User: The target is a glyoxalase-like domain-containing protein from Actinomycetes.

Target sequence: MRRTTARTRDRKARSVPSPIRTVTVDCEDPYTLALFWGAVVGSPISNEDQPGANEALVETPHGQPNILFLQVPEKKTVKNRLHFDLGPNSASRDEEVERVIALGATLYADFRTDDGMGFVVLADPEGNEFCIERSDAELAATPRDREVD

Starting minibinder: GKSLKEKLEEILEILEELLEIVEELLDDVEDDDDDDDDDDDDDKSFYKRLIRFAKLVIDRLKDFIKKNPDDFDARDFWLYNLVIYKLRRILRRR

The two are predicted to dock like this:
């Protein structure tokens, strides 16, 4: 028996926090930016989306918020106040950096060392900064991978 | 309020403190060398790589402060705050 029947009778009614359903990125060209981010996260945009549309949606895999691109007239002139951290799960960090640059990102800052530490900051086609970190496998390969902070 | 230079010097101090912490962690691993096997080489390698990373960042930040920010804008400032966060996160996972 799951909790759905018991929770409505709780007199002290402690609400659960609201989940994040969607991350909205205001942008100049939703179609182009959604094509990029859809390719990055492995979720192609709908074939109903058209070049020049005022919005485009990337439906992300289970457990992650969707990404909505919404047209605004303003150009990006300052650093974005939110950015994504990408943790590759099957590719290495360096393979993912190369793949994402080939999709249209540009290198913004490179904090990698030759011995496998560090991370990379890229910019998407509209100049929004985001990070690529070490992969899950690279993190798990560190010594004593069972240690907790 | 604090100037950009003062904020960057605070960041440098934090990075140097984090480096000292990692150096102490390496020292602790080297003090446990009574093991029969060389199983502690992975821990030593991890802390040595983390020290190298921290030194790279410190050297870059020192160079940034020296250059006078004529060639940089406030966007470069946030990069070093981000590095501090990422280094602290790596240390928490250990």
């Amino acid at each position: 028996m799951r909790r759905t029947t018991a929770r409505t009778r709780d007199r002290k009614a402690r609400s659960v926090p609201s989940p994040i359903r969607t991350v909205t990125v205001d942008c100049e060209d939703p179609y182009t930016l959604a094509l990029f981010w859809g390719a990055v996260v492995g979720s192609p945009i709908s074939n109903e989306d058209q070049p020049g549309a005022n919005e485009a949606l990337v439906e992300t895999p289970h457990g992650q918020p969707n990404i909505l691109f919404l047209q605004v007239p303003e150009k990006k002139t300052v650093k974005n106040r939110l950015h994504f951290d990408l943790g590759p799960n099957s590719a290495s960090r360096d393979e993912e950096v190369e793949r994402v640059i080939a999709l249209g990102a540009t290198l913004y800052a490179d904090f990698r060392t030759d011995d496998g530490m560090g991370f990379v900051v890229l910019a998407d086609p509209e100049g929004n900064e985001f990070c690529i970190e070490r992969s899950d496998a690279e993190l798990a390969a560190t010594p004593r991978d069972r240690e907790v902070d | 309020g604090k100037s950009l230079k003062e904020k960057l010097e605070e960041i440098l101090e934090i990075l140097e403190e984090l480096l000292e912490i990692v150096e102490e962690l390496l020292d602790d691993v080297e003090d446990d060398d009574d093991d029969d096997d060389d199983d502690d080489d992975d821990d030593k390698s991890f802390y040595k790589r983390l020290i190298r990373f921290a030194k790279l960042v410190i050297d870059r930040l020192k160079d940034f402060i020296k250059k006078n920010p004529d060639d940089f804008d406030a966007r470069d400032f946030w990069l070093y705050n981000l590095v501090i966060y990422k280094l602290r996160r790596i240390l928490r996972r250990r």

All structures and binding effects here are predictions from modelled interfaces, not measurements. Would L87I hurt how this binder sticks to the target?

Advisor: No, it is predicted to help. Neither Leu87 nor Ile87, in the binder's third helix, keeps steady contact with the target, so the effect may be indirect. Elsewhere, binder Phe46 trades target Thr142 for Arg144 and Asp145, and binder Arg49 gains a salt bridge to Asp145. This candidate becomes the template, the best design so far and the base for further replacements.

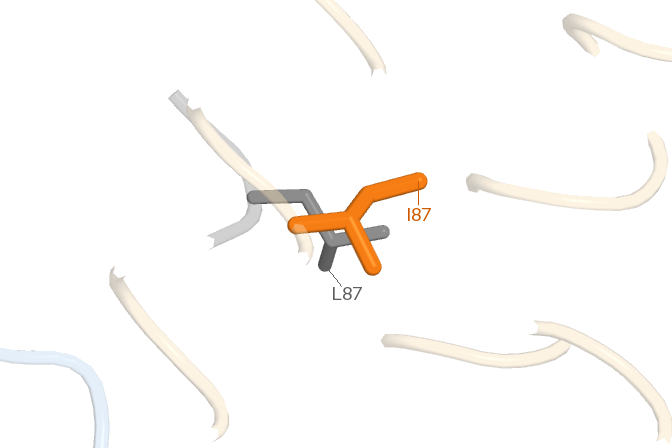
L87I, with the old side chain gray and the new one orange; target residues, blue in these views, are too distant to appear here. Dashes in these pictures mark polar contacts in a single prediction; the text counts only contacts that most of the models share.

User: Is binding better after F46I, or not?

Advisor: Not. It's predicted to be worse. In the binder's second helix, Phe46 rests against target Met117, Arg144 and Asp145. Ile46 keeps Met117 but meets Thr142 in place of the other two, and binder Arg49 loses its bridge to Asp145. A broad ring probably covers this loop surface better than a short, branched side chain. The template stays.

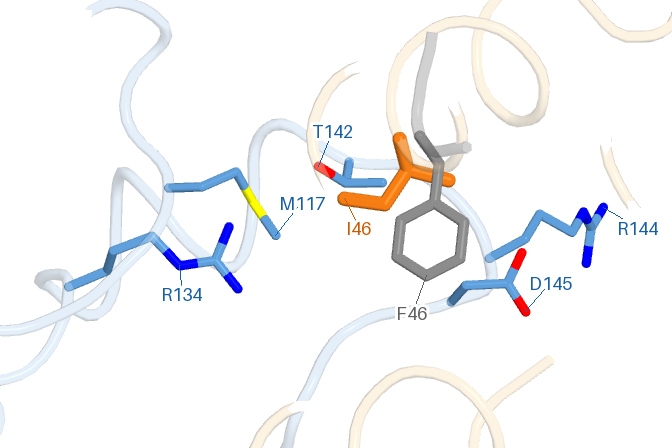
F46I with target Met117, Thr142, Arg144 and Asp145.

User: Predict the consequence of L79F with L82K for target engagement.

Advisor: Probably weaker engagement, so neither is kept. Binder Leu79 sits on a hydrophobic patch of target Tyr108, Ala109, Phe111 and Val121, and the bulkier Phe79 exchanges Val121 for Phe119. Binder Lys82 gives up leucine's packing on Phe119 for salt bridges to target Asp85 and Glu133. This pair alone cannot show which replacement is responsible.

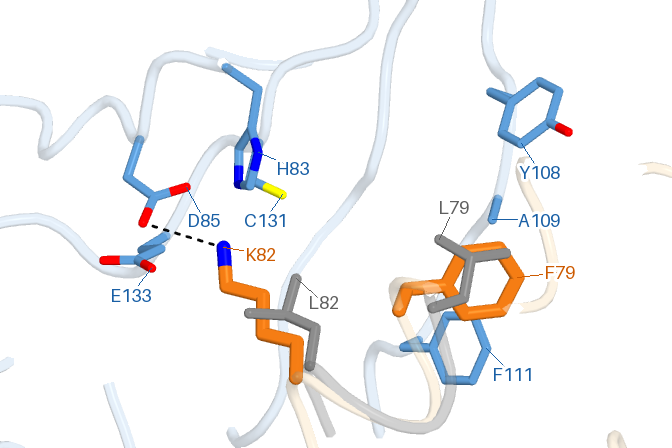
L79F and L82K with target Asp85, Tyr108, Phe111 and Glu133.

User: Should Y80I with K86N and R93Q be considered a gain-of-binding variant?

Advisor: No, it is predicted to lose a great deal of binding. In the template, binder Tyr80 leans on target Phe111, while binder Lys86 lies against Phe119 and pairs with Glu133. Binder Arg93 sits near the like-charged target Arg144. The candidate has no reliable bound model, so its contacts are unknown. Losing a ring and a charge pair could explain the drop, and the template stands.

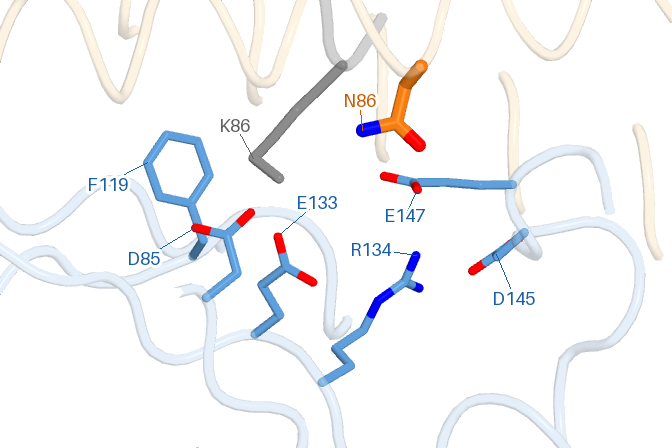
K86N overlaid on the template's pose, with target Asp85, Phe119 and Glu133.

User: Would ordering L82K alone give me a better binder than I have now?

Advisor: No, an equivalent binder is expected. Binder Lys82 keeps leucine's contact with target Phe119 and adds Cys131, a hydrogen bond to His83 and salt bridges to Asp85 and Glu133. The cost of partly burying a charge may offset these gains. The result also points to L79F as the likelier problem in the earlier pair. The template keeps Leu82.

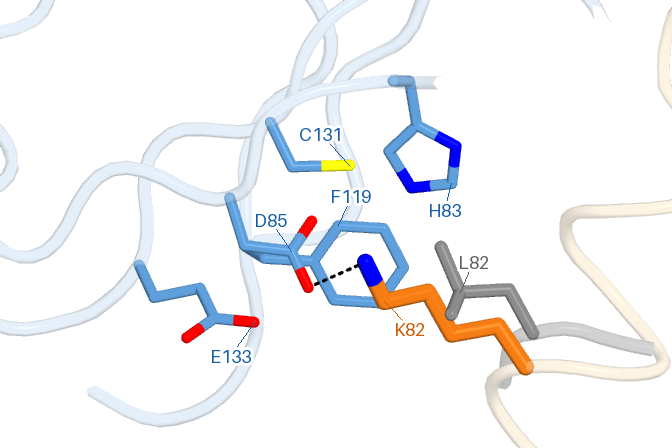
L82K with target His83, Asp85, Phe119 and Glu133.

User: Would R52A with D76Y hurt how this binder sticks?

Advisor: Yes, it's predicted to hurt badly. Binder Arg52 forms a salt bridge with target Asp115, whereas Ala52 only grazes that loop. Binder Asp76 just brushes target Tyr108, and Tyr76 finds no lasting partner. The missing bridge is a plausible cause, though neither replacement is tested alone. Both are dropped.

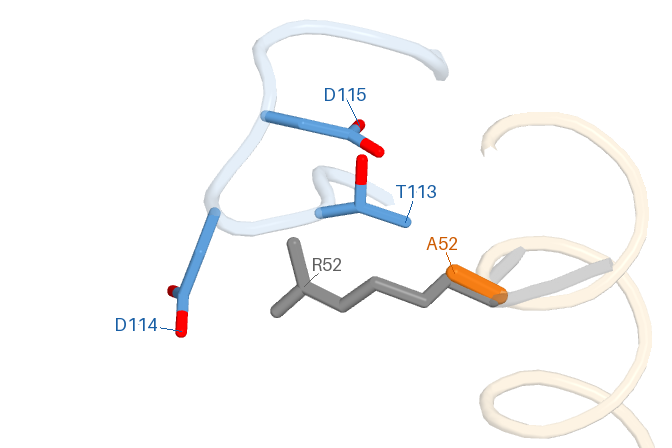
R52A with target Thr113, Asp114 and Asp115.

User: Is binding better after R52H with R93I, or not?

Advisor: Better, yes, by prediction. Binder His52 replaces the salt bridge with a hydrogen bond to target Asp115 and settles against Thr113. Binder Ile93 makes no steady contact, but removes a positive charge near target Arg144. The pose also shifts: binder Val29, Asp43 and Phe46 now meet target Arg146, Pro143 and Thr142 respectively, and the latter two binder residues leave Arg144. Either replacement could be responsible, and both enter the template.

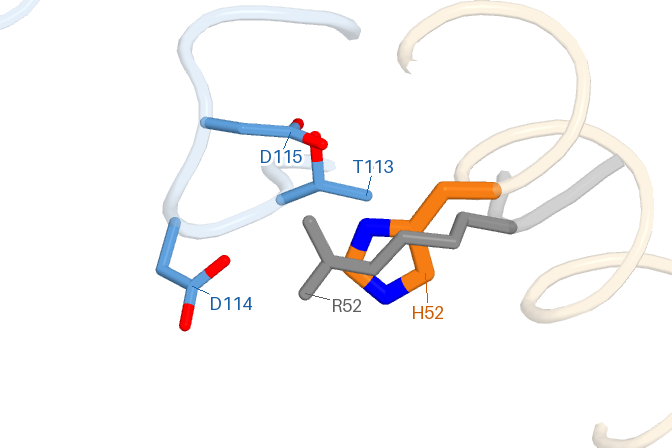
R52H with target Thr113, Asp114 and Asp115.

User: Predict the consequence of H52K for target engagement.

Advisor: Probably weaker engagement. Binder Lys52 bridges to target Asp114 but loses histidine's contacts with Thr113 and Asp115. Binder Asp43 and Phe46 also return to target Arg144. In this setting, the new charge pair apparently fails to make up for what is lost, so His52 stays.

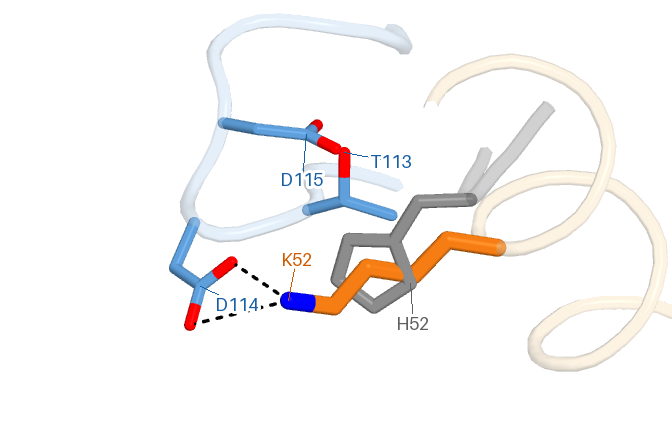
H52K with target Thr113, Asp114 and Asp115.

User: Should Y47F with R75E and K86E be considered a gain-of-binding variant?

Advisor: No, the predicted loss is large. Binder Lys86 pairs with target Asp85 and Glu133, while Glu86 puts a negative charge beside Glu133. Binder Glu75 gains contacts with target Lys79 and Tyr108 but approaches the acidic Glu129, and binder Phe47 loses tyrosine's contact with target Pro143. Repulsion at 86 is a reasonable suspect, though it is not isolated. The template is unchanged.

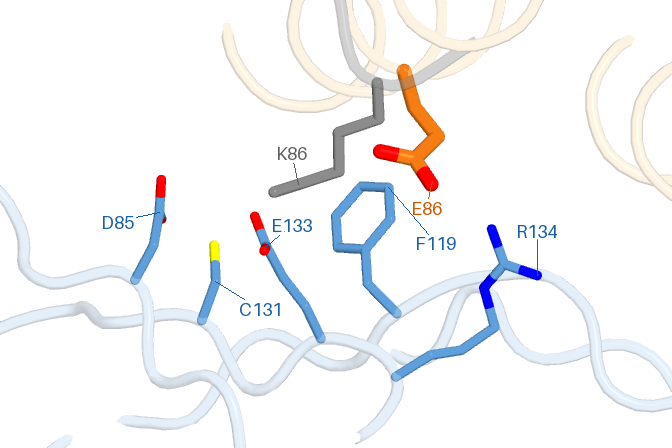
K86E with target Asp85, Phe119 and Glu133.

User: Would ordering H52K with V83A and I90L give me a better binder than I have now?

Advisor: Yes, a better binder is predicted. This time binder Lys52 keeps target Thr113 and bridges to both Asp114 and Asp115. The smaller binder Ala83 lets go of target Phe111 but stays on Phe119. Binder Leu90 rests on target Met117, Asp145 and Glu147, where isoleucine made only glancing contacts. Binder Asp43, Phe46 and Tyr47 all engage target Arg144.

Since H52K alone scores as a loss, the gain appears to need one or both companions, perhaps because they let the helices sit differently. All three join the template.

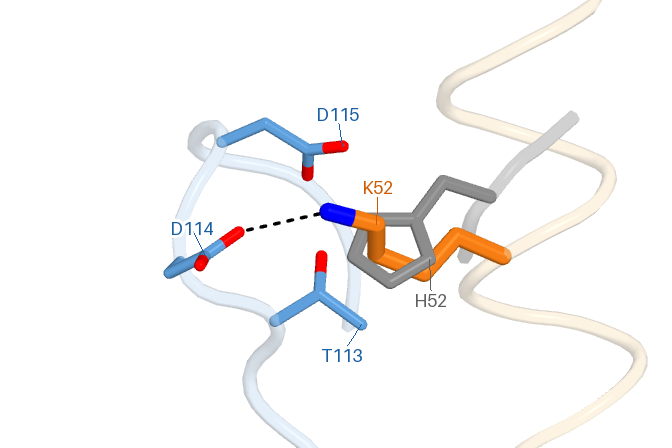
H52K with target Thr113, Asp114 and Asp115.

User: Would F77Y with L79I and R92E hurt how this binder sticks?

Advisor: Yes, it's predicted to hurt. Binder Arg92 forms a salt bridge with target Asp149 and a hydrogen bond to the backbone of Arg146, whereas Glu92 only touches Val148. Binder Ile79 keeps leucine's partners and adds target Phe119, and position 77 has no steady contact either way. The charge reversal is the most visible liability, but the others may contribute. None is kept.

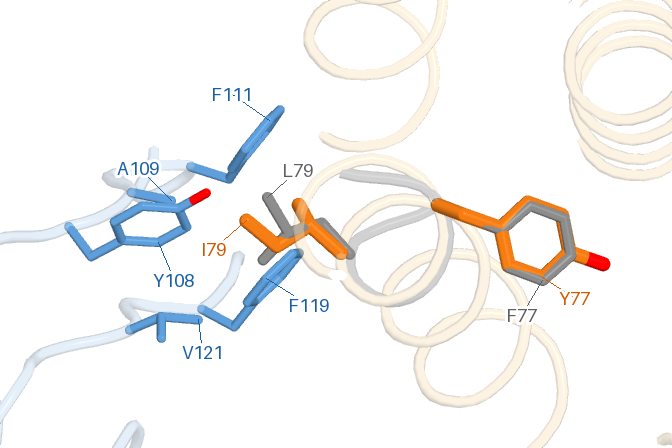
L79I and F77Y with target Tyr108, Ala109, Phe111 and Phe119.

User: Is binding better after R49L with W78L and A83F, or not?

Advisor: Not. It's predicted to be far worse, with no dependable bound arrangement. In the template, binder Arg49 bridges to target Asp145, binder Trp78 spreads over target Lys79, Val121 and Glu129, and binder Ala83 faces Phe119. Leucine offers neither arginine's charge nor tryptophan's area, and a ring at 83 may crowd the interface. These remain guesses, and the template stays.

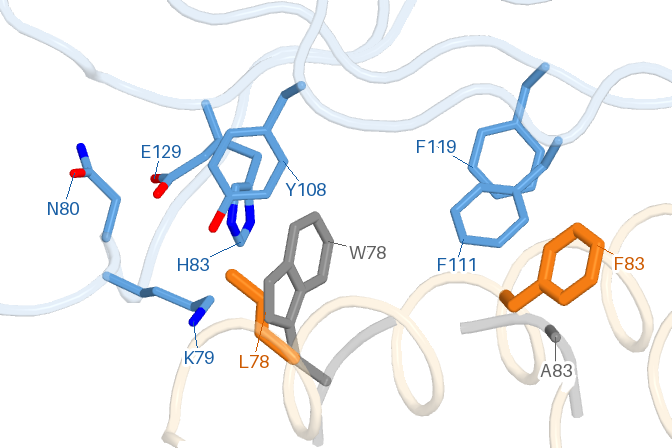
W78L and A83F with target Lys79, Phe111, Phe119 and Glu129.

User: Predict the consequence of F46Q with R49K and K86H for target engagement.

Advisor: Probably much weaker engagement. Binder Gln46 touches target Thr142 instead of Met117 and Arg144. Binder Lys49 still lies along target Asp115 and Met117 but misses the bridge to Asp145. Binder His86 keeps target Phe119 while losing the bridges to Glu133 and Glu147. Together they seem to loosen the hold on the target's C-terminal loop, so the candidate is set aside.

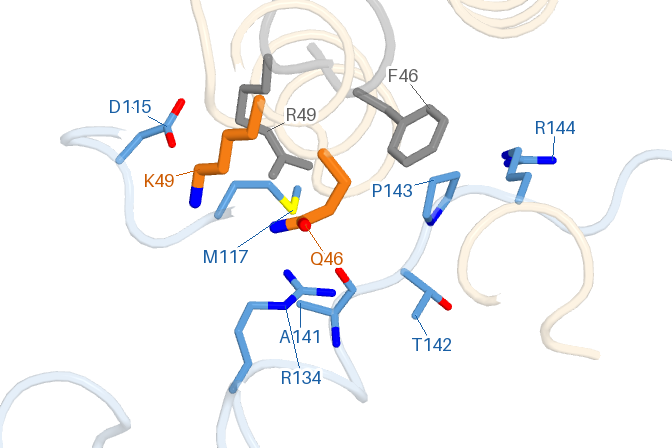
R49K and F46Q with target Asp115, Met117, Thr142 and Arg144.

User: Should R60K with R75E and R94N be considered a gain-of-binding variant?

Advisor: No, the predicted effect is neutral. Like arginine, binder Lys60 hydrogen-bonds to the backbone of target Asp110 and lies against Phe111. Binder position 75 only skims the target with either residue, and 94 has no steady contact. This hints that R75E was not the main trouble alongside K86E, though the template was different then. Nothing is carried forward.

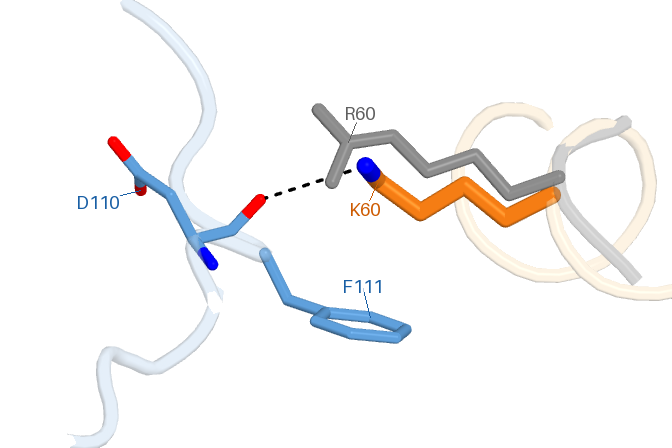
R60K with target Asp110 and Phe111.

User: Would ordering R49M with K52V give me a better binder than I have now?

Advisor: No, a worse binder is expected. Binder Met49 preserves packing on target Asp115 and Met117, and binder Val52 stays on Thr113, but the salt bridges to Asp114, Asp115 and Asp145 vanish. Binder Lys86 also loses its bridge to target Glu147. Packing alone seems insufficient beside these acidic loops, so the template remains.

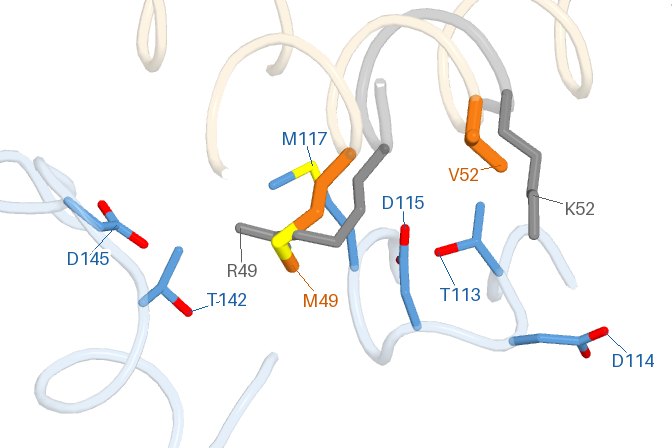
R49M and K52V with target Thr113, Asp114, Asp115 and Asp145.

User: Which design is best overall, and what does this target want from a binder?

Advisor: The best is the template carrying R52K, V83A, L87I, I90L and R93I. It is predicted to bind far better than the starting design, with a confidently modelled interface.

Final sequence: GKSLKEKLEEILEILEELLEIVEELLDDVEDDDDDDDDDDDDDKSFYKRLIKFAKLVIDRLKDFIKKNPDDFDARDFWLYNLAIYKIRRLLRIR

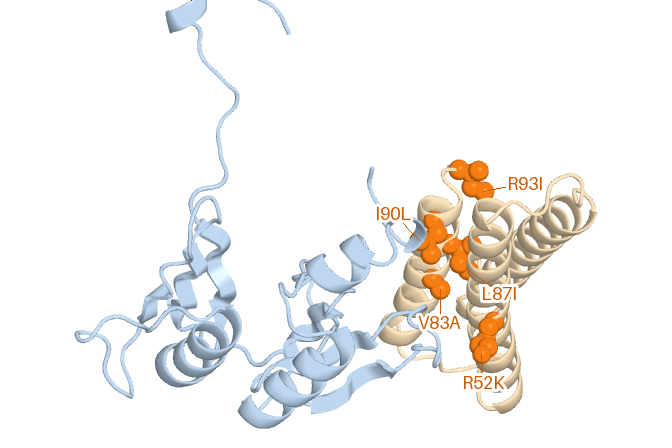
The final complex, with the target pale blue, the binder pale orange and side chains that differ from the start as orange spheres.

The predictions favor a hydrophobic center over target Tyr108, Phe111, Met117, Phe119 and Val121. The binder covers it with rings at Phe46, Phe53, Trp78 and Tyr80, leucines at 50, 79 and 90, and a small Ala83. Position 82 accepts leucine or lysine.

Around that center, they favor long, positive binder side chains facing target acids: Arg49 with Asp145, Lys86 with Glu133 and Glu147, and Arg92 with Asp149. Binder position 52 seems to need a polar side chain that reaches target Asp115, with histidine or lysine preferred depending on the other replacements. Target Arg144 suits binder Asp43 and Tyr47 rather than another positive charge.

The predictions argue against isoleucine at binder position 46 and probably phenylalanine at 79. They also disfavor removing the positive charge at 49, 86 or 92, or putting a small nonpolar residue at 52, although that evidence comes only from combined replacements.